User: What surface does this nanobody cover on its target, an MmgE/PrpD family protein from Cryptosporangium?

Target: MTPSSPYGPASFAEVYPDVVAAGSLATALGRAAADAGLDLGEIQAADPMVVLEWAEVRSVTPEGRPLWVRTTPFERVFGIDGRSHDGQRLRGGTSDLTEVARAAAAWRSGATFEEIRRAAAFLLP

Starting binder: QVQLQESGGGLVQAGGSLRLSCAASGSDISDDDVGWYRQAPGKQREFVAISFLGKINYAGSVKGRFTISRDNAKNTVYLQMNSLEPEDTAVYYCNVLTPDGPYWGQGTQVTVSA

Predicted starting complex, target first:
């Protein structure tokens, strides 16, 4: 059965009921982290116009760039983009927000690219 | 760092076509996720089209009429808009997500007259 629409809050709510219930992707991610015993520090909505679609996890250093998290329309995929401590691109997608939280926690701990990938196999090589 | 320059907007009669371009400079965006959003006056910005990890999705109101594409040799993203309707009138923004953050263009106005 195809979704009735790949747009709008109704289609989004069917794919991401947890994000809608939380009121934002940032809050949904924070809840998933807390349920897993993880602390991701400050998680912000990247743009107030798209709070359900974008969030950023702050680096532990003031100069560090955040880890970006997004939803995608149509099918349940949470995307990540950013850089590991050792300079490698962290990019991937998963349907499981807890996996996003684990990747973000490892990244915040200063783990190398390979260490993060062991914790989060959904990340691209 | 990454700068996005949209072009191709304008005034067009209903049923007409436009091709929007979003030229990126400062970084190669070949491996980055790209998309188009639009905002009509007094409305929230809404999703139009996205290419995410190689998968393409459209808003249903534009599906079959709009096509997102890119030319990596020109570091440019396109939105081909056919069978335009007055309801497509909006400022159209391109968006690119890189590991250094999301980038938005300045927007290009599309006005579709009845």
């Amino acid at each position: 059965m195809t979704p009735s629409s790949p747009y709008g809050p109704a289609s989004f709510a069917e794919v991401y009921p947890d994000v809608v219930a939380a009121g934002s992707l940032a809050t949904a991610l924070g809840r998933a982290a807390a349920d897993a015993g993880l602390d991701l520090g400050e998680i912000q909505a990247a743009d107030p116009m798209v709070v359900l679609e974008w969030a950023e996890v702050r680096s532990v250093t003031p100069e560090g760039r955040p880890l970006w998290v997004r939803t995608t329309p149509f099918e349940r995929v949470f995307g990540i983009d950013g850089r590991s401590h050792d300079g490698q691109r962290l990019r991937g997608g998963t349907s499981d927000l807890t996996e996003v939280a684990r990747a973000a926690a490892a990244w915040r701990s200063g783990a190398t690219f390979e260490e993060i990938r062991r914790a989060a196999a959904f990340l691209l090589p | 760092q990454v700068q996005l320059q949209e072009s191709g907007g304008g005034l067009v009669q209903a049923g007409g076509s436009l091709r929007l371009s979003c030229a990126a400079s400062g970084s190669d965006i070949s491996d980055d996720d790209v998309g188009w959003y639009r905002q009509a006056p007094g409305k929230q910005r809404e999703f139009v089209a996205i290419s995410f990890l190689g998968k393409i999705n459209y808003a249903g109101s534009v599906k079959g009429r709009f096509t997102i594409s890119r030319d990596n040799a020109k570091n440019t993203v396109y939105l081909q808009m056919n069978s335009l309707e007055p309801e497509d009138t909006a400022v159209y923004y391109c968006n690119v997500l890189t590991p250094d953050g999301p980038y938005w263009g300045q927007g290009t106005q599309v006005t579709v007259s009845a």

Expert: It covers several strands and their adjoining loops, rich in arginines and aromatic residues. The structures and outcomes here are model predictions, so experiments might show something different. Numbering is sequential along each chain, and each variant is compared with the parent sequence, the best design up to that point.

User: Does the binder attach better after L97I and P102L in CDR3?

Expert: No, it is predicted to attach less well. Leu97 touches target Trp54, Trp68, Arg70 and Asp81, whereas isoleucine loses Trp68 and Asp81. Leu102 keeps proline's contacts with both tryptophans, so the earlier branching of Ile97 may be the poorer fit.

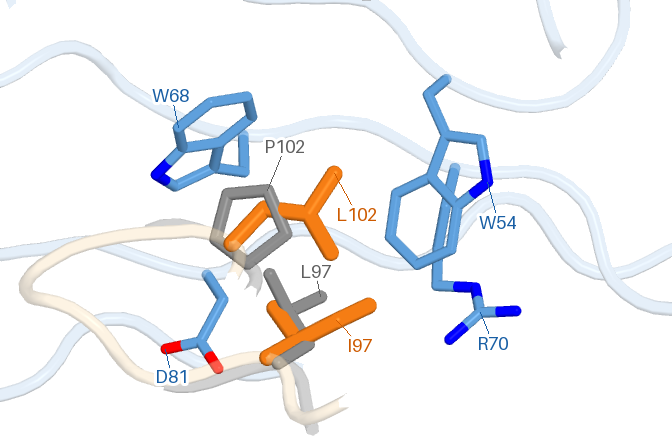
L97I and P102L near target Trp54, Trp68, Arg70 and Asp81, with old side chains gray, new ones orange and target residues blue. Throughout, dashed lines are the polar contacts of just the one model drawn; the discussion ignores those that don't recur across predictions.

User: With L53K in CDR2 and P99H in CDR3, does it hold on any differently?

Expert: Yes, its predicted hold is far weaker, with no reliable placement. Leu53 normally lies against target Arg91 and Gly92, and Pro99 against Gly82, Arg83 and Arg89. Lysine beside an arginine could be repelled, though either substitution may be responsible.

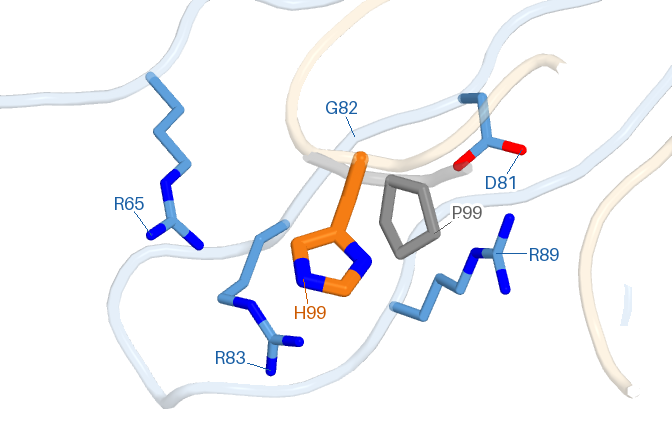
P99H beside target Gly82, Arg83 and Arg89.

User: Would A59F in CDR2, together with P99N, tighten or loosen the grip?

Expert: Loosen it, the model suggests. Phe59 reaches target Tyr7, which alanine does not, but Asn99 loses Arg83. Proline's rigid ring may suit this spot better.

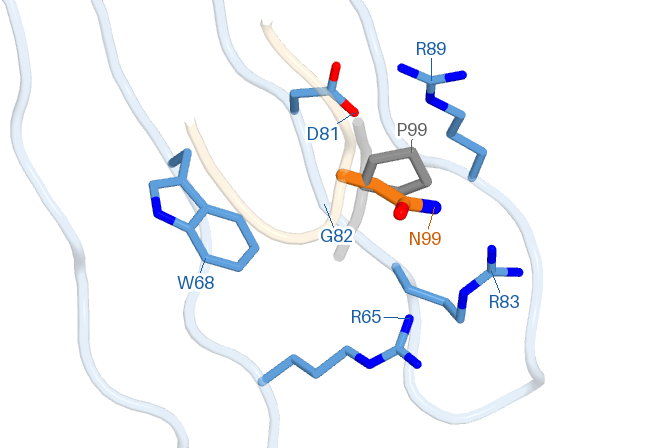
P99N near target Gly82, Arg83 and Arg89.

User: Would it bind better or worse after F52E and N57D in CDR2?

Expert: Worse, by prediction. Phe52 rests on target Arg70, Thr72, Val77 and Gly79, while glutamate only skims the surface. Asp57 keeps asparagine's contact with target Phe74. A charge in place of the ring probably suits this partly nonpolar patch poorly.

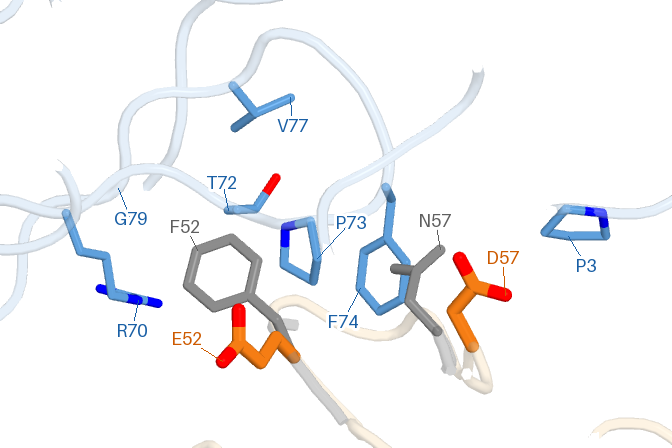
F52E and N57D near target Arg70, Thr72, Phe74 and Val77.

User: Would D31P in CDR1, with F52Y, raise or lower binding?

Expert: Neither; predicted binding is about unchanged. Pro31 preserves the backbone hydrogen bond to target Arg91, which needs no particular side chain. Tyr52 retains only Thr72 of phenylalanine's partners, while binder Ser61 gains target Tyr7, perhaps compensating.

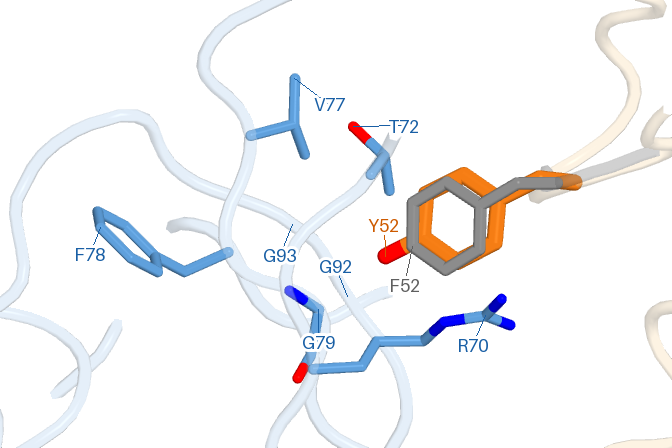
F52Y near target Arg70, Thr72, Val77 and Gly79.

User: Does the I50V variant, in CDR2, hold on as well as before?

Expert: Yes, about as well in the model. Both side chains meet target Pro73, so the smaller hydrophobe seems sufficient, even though binder Asn57 loses target Phe74.

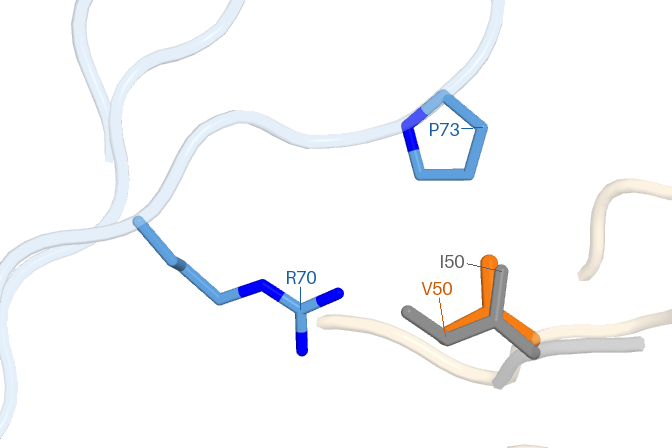
I50V beside target Arg70 and Pro73.

User: Does it attach better after N57K and Y58F in CDR2?

Expert: Yes, it is predicted to, and this becomes the parent sequence. Asn57 touches target Phe74; lysine instead forms a salt bridge with target Glu75, which binder Lys55 gives up. Phe58 grazes Phe74, where tyrosine has no steady contact. Either substitution could supply the gain.

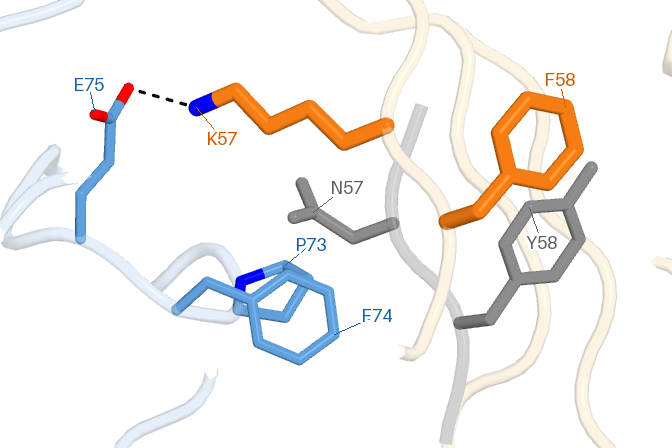
N57K and Y58F near target Pro73, Phe74 and Glu75.

User: Do G101A and P102G in CDR3 change its hold?

Expert: Yes, the computed hold is much poorer, without a trustworthy pose. In the parent sequence, Gly101 brushes target Trp68, and Pro102 lies against Trp54 and Trp68. Removing that ring and shifting the flexible glycine may disturb the loop's shape.

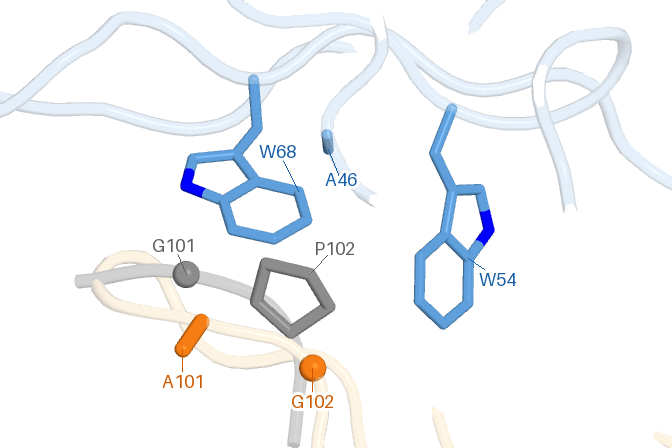
G101A and P102G near target Trp54 and Trp68.

User: Would D31N in CDR1 and K55E in CDR2 tighten or loosen the grip?

Expert: Tighten it, by prediction, so both carry forward. Asn31 keeps the backbone hydrogen bond to target Arg91 and adds one to Arg89, while binder Ala59 gains target Phe74. Neither Lys55 nor Glu55 makes steady contact, although a negative charge might suit this arginine-rich surface.

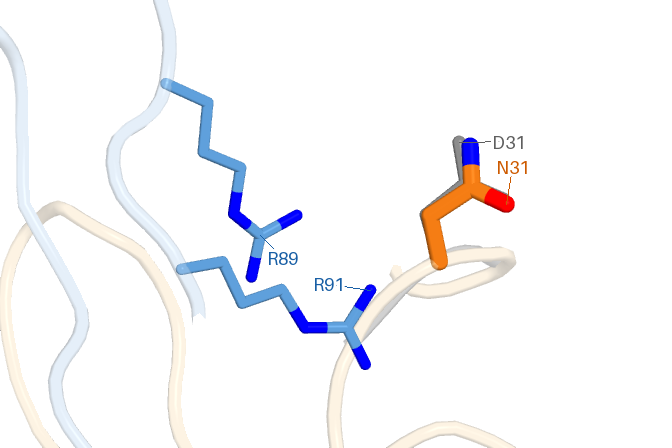
D31N beside target Arg89 and Arg91.

User: Is binding better or worse after D32T in CDR1, with L53P?

Expert: Far worse in the model, which cannot place the binder reliably. Threonine cannot reproduce Asp32's salt bridge to target Arg89. Proline may bend CDR2 where Leu53 meets target Arg91 and Gly92.

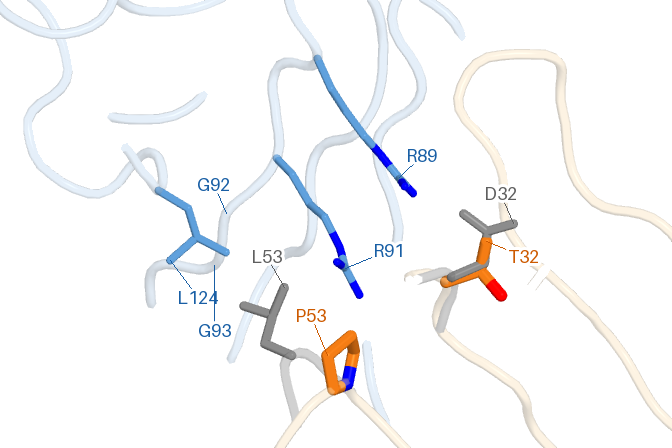
D32T and L53P laid onto the parent sequence's pose, near target Arg89, Arg91 and Gly92.

User: Would N95D and G101I in CDR3 raise or lower binding?

Expert: Lower it, according to the prediction. Asn95's light touch on target Trp54 and Arg70 disappears, as does Gly101's on Trp68. Binder Pro99 also loses target Arg83 and Arg89, suggesting that the loop sits differently.

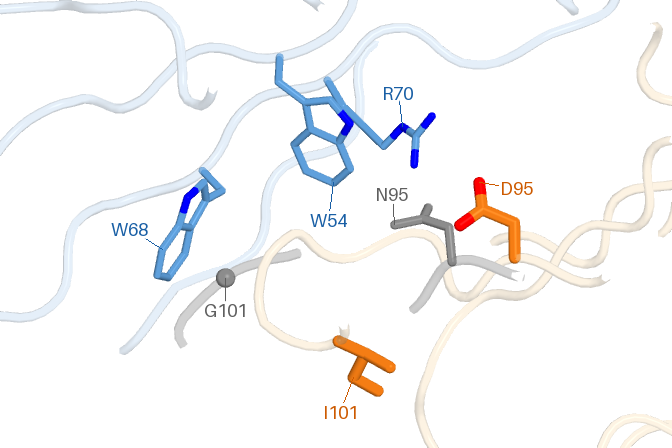
N95D and G101I near target Trp54, Trp68 and Arg70.

User: With D33K in CDR1 and F58I, does it hold on as well?

Expert: No, it is expected to hold far less well, and its placement is uncertain. Asp33 pairs with target Arg91, despite lying near target Asp81, and lysine would turn that attraction into repulsion. Phe58 only grazes target Phe74, so I suspect the charge reversal, though it is not isolated.

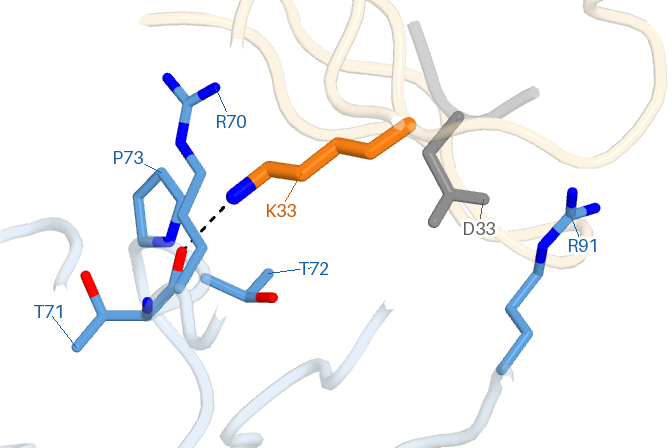
D33K near target Arg70 and Arg91.

User: Does it attach better after F52L and K57M?

Expert: No, predicted attachment is much weaker. Phe52 covers target Thr72, Val77, Gly79 and Gly93, whereas leucine just brushes Arg70 and Thr72. Met57 loses lysine's contact with target Phe74 and its salt bridge to Glu75. Hydrophobicity alone seems a poor replacement for ring and charge.

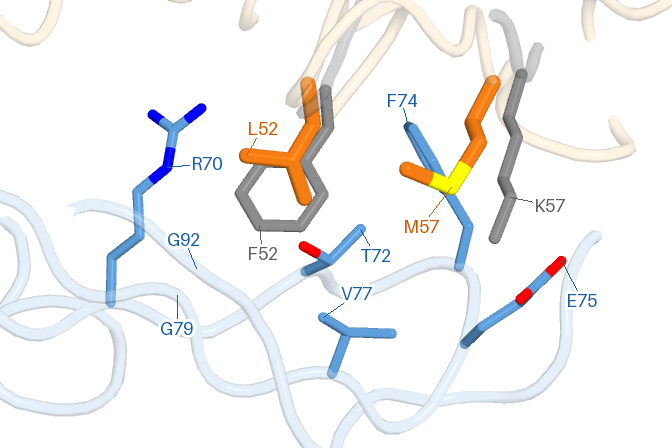
F52L and K57M near target Thr72, Phe74, Glu75 and Val77.

User: Does L53F alone change its hold?

Expert: Yes, the modelled hold weakens greatly. Phenylalanine keeps leucine's contacts with target Arg91 and Gly92 and adds Gly93 and Leu124, while binder Ala59 loses target Phe74. These contacts do not explain so large a drop; the ring may simply be too bulky.

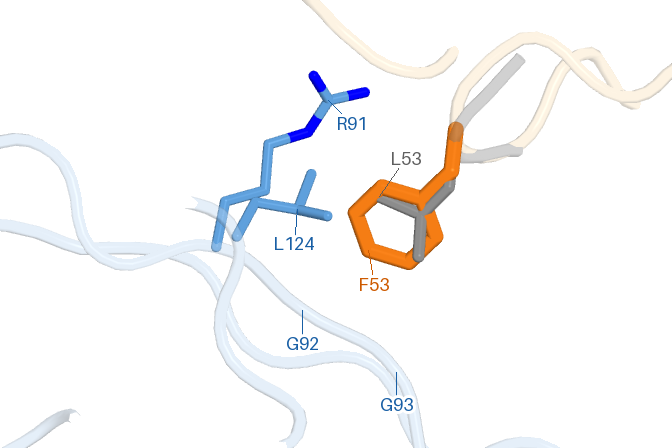
L53F near target Arg91, Gly92, Gly93 and Leu124.

User: Would L97W tighten or loosen the grip?

Expert: Tighten it, in the model, making this the parent sequence. Trp97 keeps target Trp54 and Trp68 and trades Asp81 for Arg70. A broad aromatic ring plausibly suits both the tryptophans and the arginine's flat, charged end. Binder Asp33 gains a salt bridge to Arg70, and Phe52 gains target Arg70 and Phe74, although Lys57 loses its bridge to Glu75.

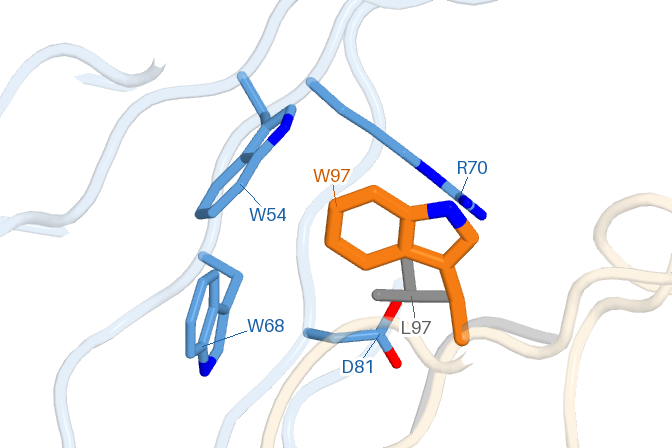
L97W among target Trp54, Trp68, Arg70 and Asp81.

User: Would it bind better or worse after K57L, with T98Y in CDR3?

Expert: Much worse, the prediction says, with no dependable pose. Lys57 rests against target Phe74, and Thr98 lightly touches target Asp81 and Arg89. Tyrosine might crowd that spot, or the lost charge might matter.

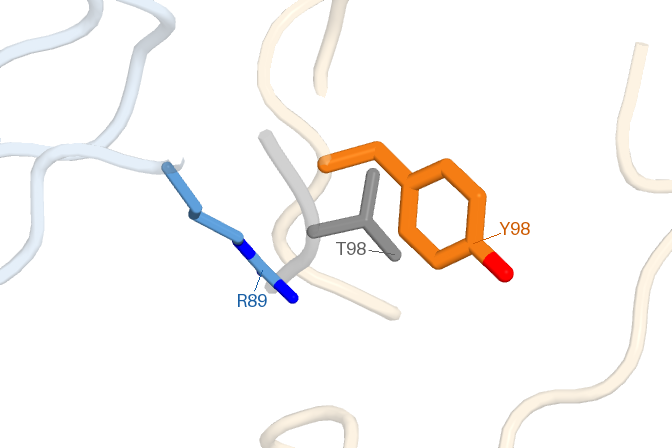
T98Y beside target Arg89.

User: Would F58Y and W97M raise or lower binding?

Expert: Lower it, the model suggests, and the pose shifts. Met97 keeps the target tryptophans but trades Arg70 for Asp81, and binder Asp33 loses its bridge to Arg70. Tyr58 grazes target Phe74, where Phe58 makes no steady contact, and Lys57 regains Glu75. This fits a preference for tryptophan at 97, though two residues change.

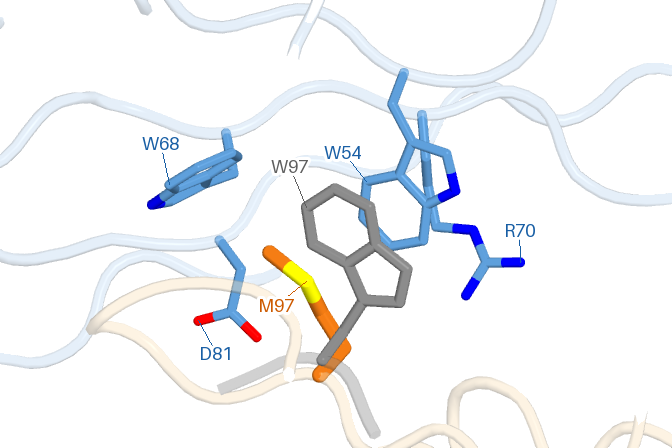
W97M among target Trp54, Trp68, Arg70 and Asp81.

User: Which design is best overall?

Expert: The one carrying D31N, K55E, N57K, Y58F and L97W. It is predicted to bind far better than the starting binder, with a confidently modelled interface.

Final binder: QVQLQESGGGLVQAGGSLRLSCAASGSDISNDDVGWYRQAPGKQREFVAISFLGEIKFAGSVKGRFTISRDNAKNTVYLQMNSLEPEDTAVYYCNVWTPDGPYWGQGTQVTVSA

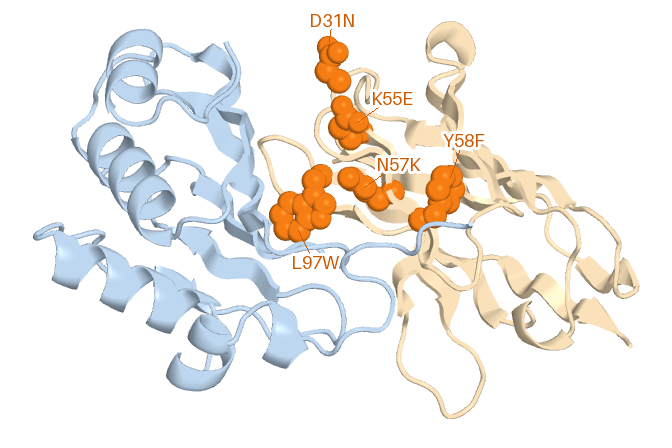
The final complex, target pale blue and binder pale orange, with substituted side chains as orange spheres.

User: What does this target want from a binder?

Expert: The predictions favor tryptophan at binder position 97, against target Trp54, Trp68 and Arg70, and an aromatic ring at 52, over Thr72 and Val77. They favor retaining Asp32, Asp33 and Asp100 opposite the target's arginines, with the backbone of Asn31 bonding to Arg89 and Arg91.

Binder Phe47 and isoleucine or valine at 50 cover target Pro73, with Lys57 beside Phe74. Leu53 and the CDR3 prolines at 99 and 102 appear worth keeping.

The predictions disfavor phenylalanine at 53, even though it makes more contacts. Less certainly, because those substitutions come in pairs, they argue against positive charges facing Arg91, nonaromatic residues at 52, and reshaping CDR3 around Gly101 and Pro102.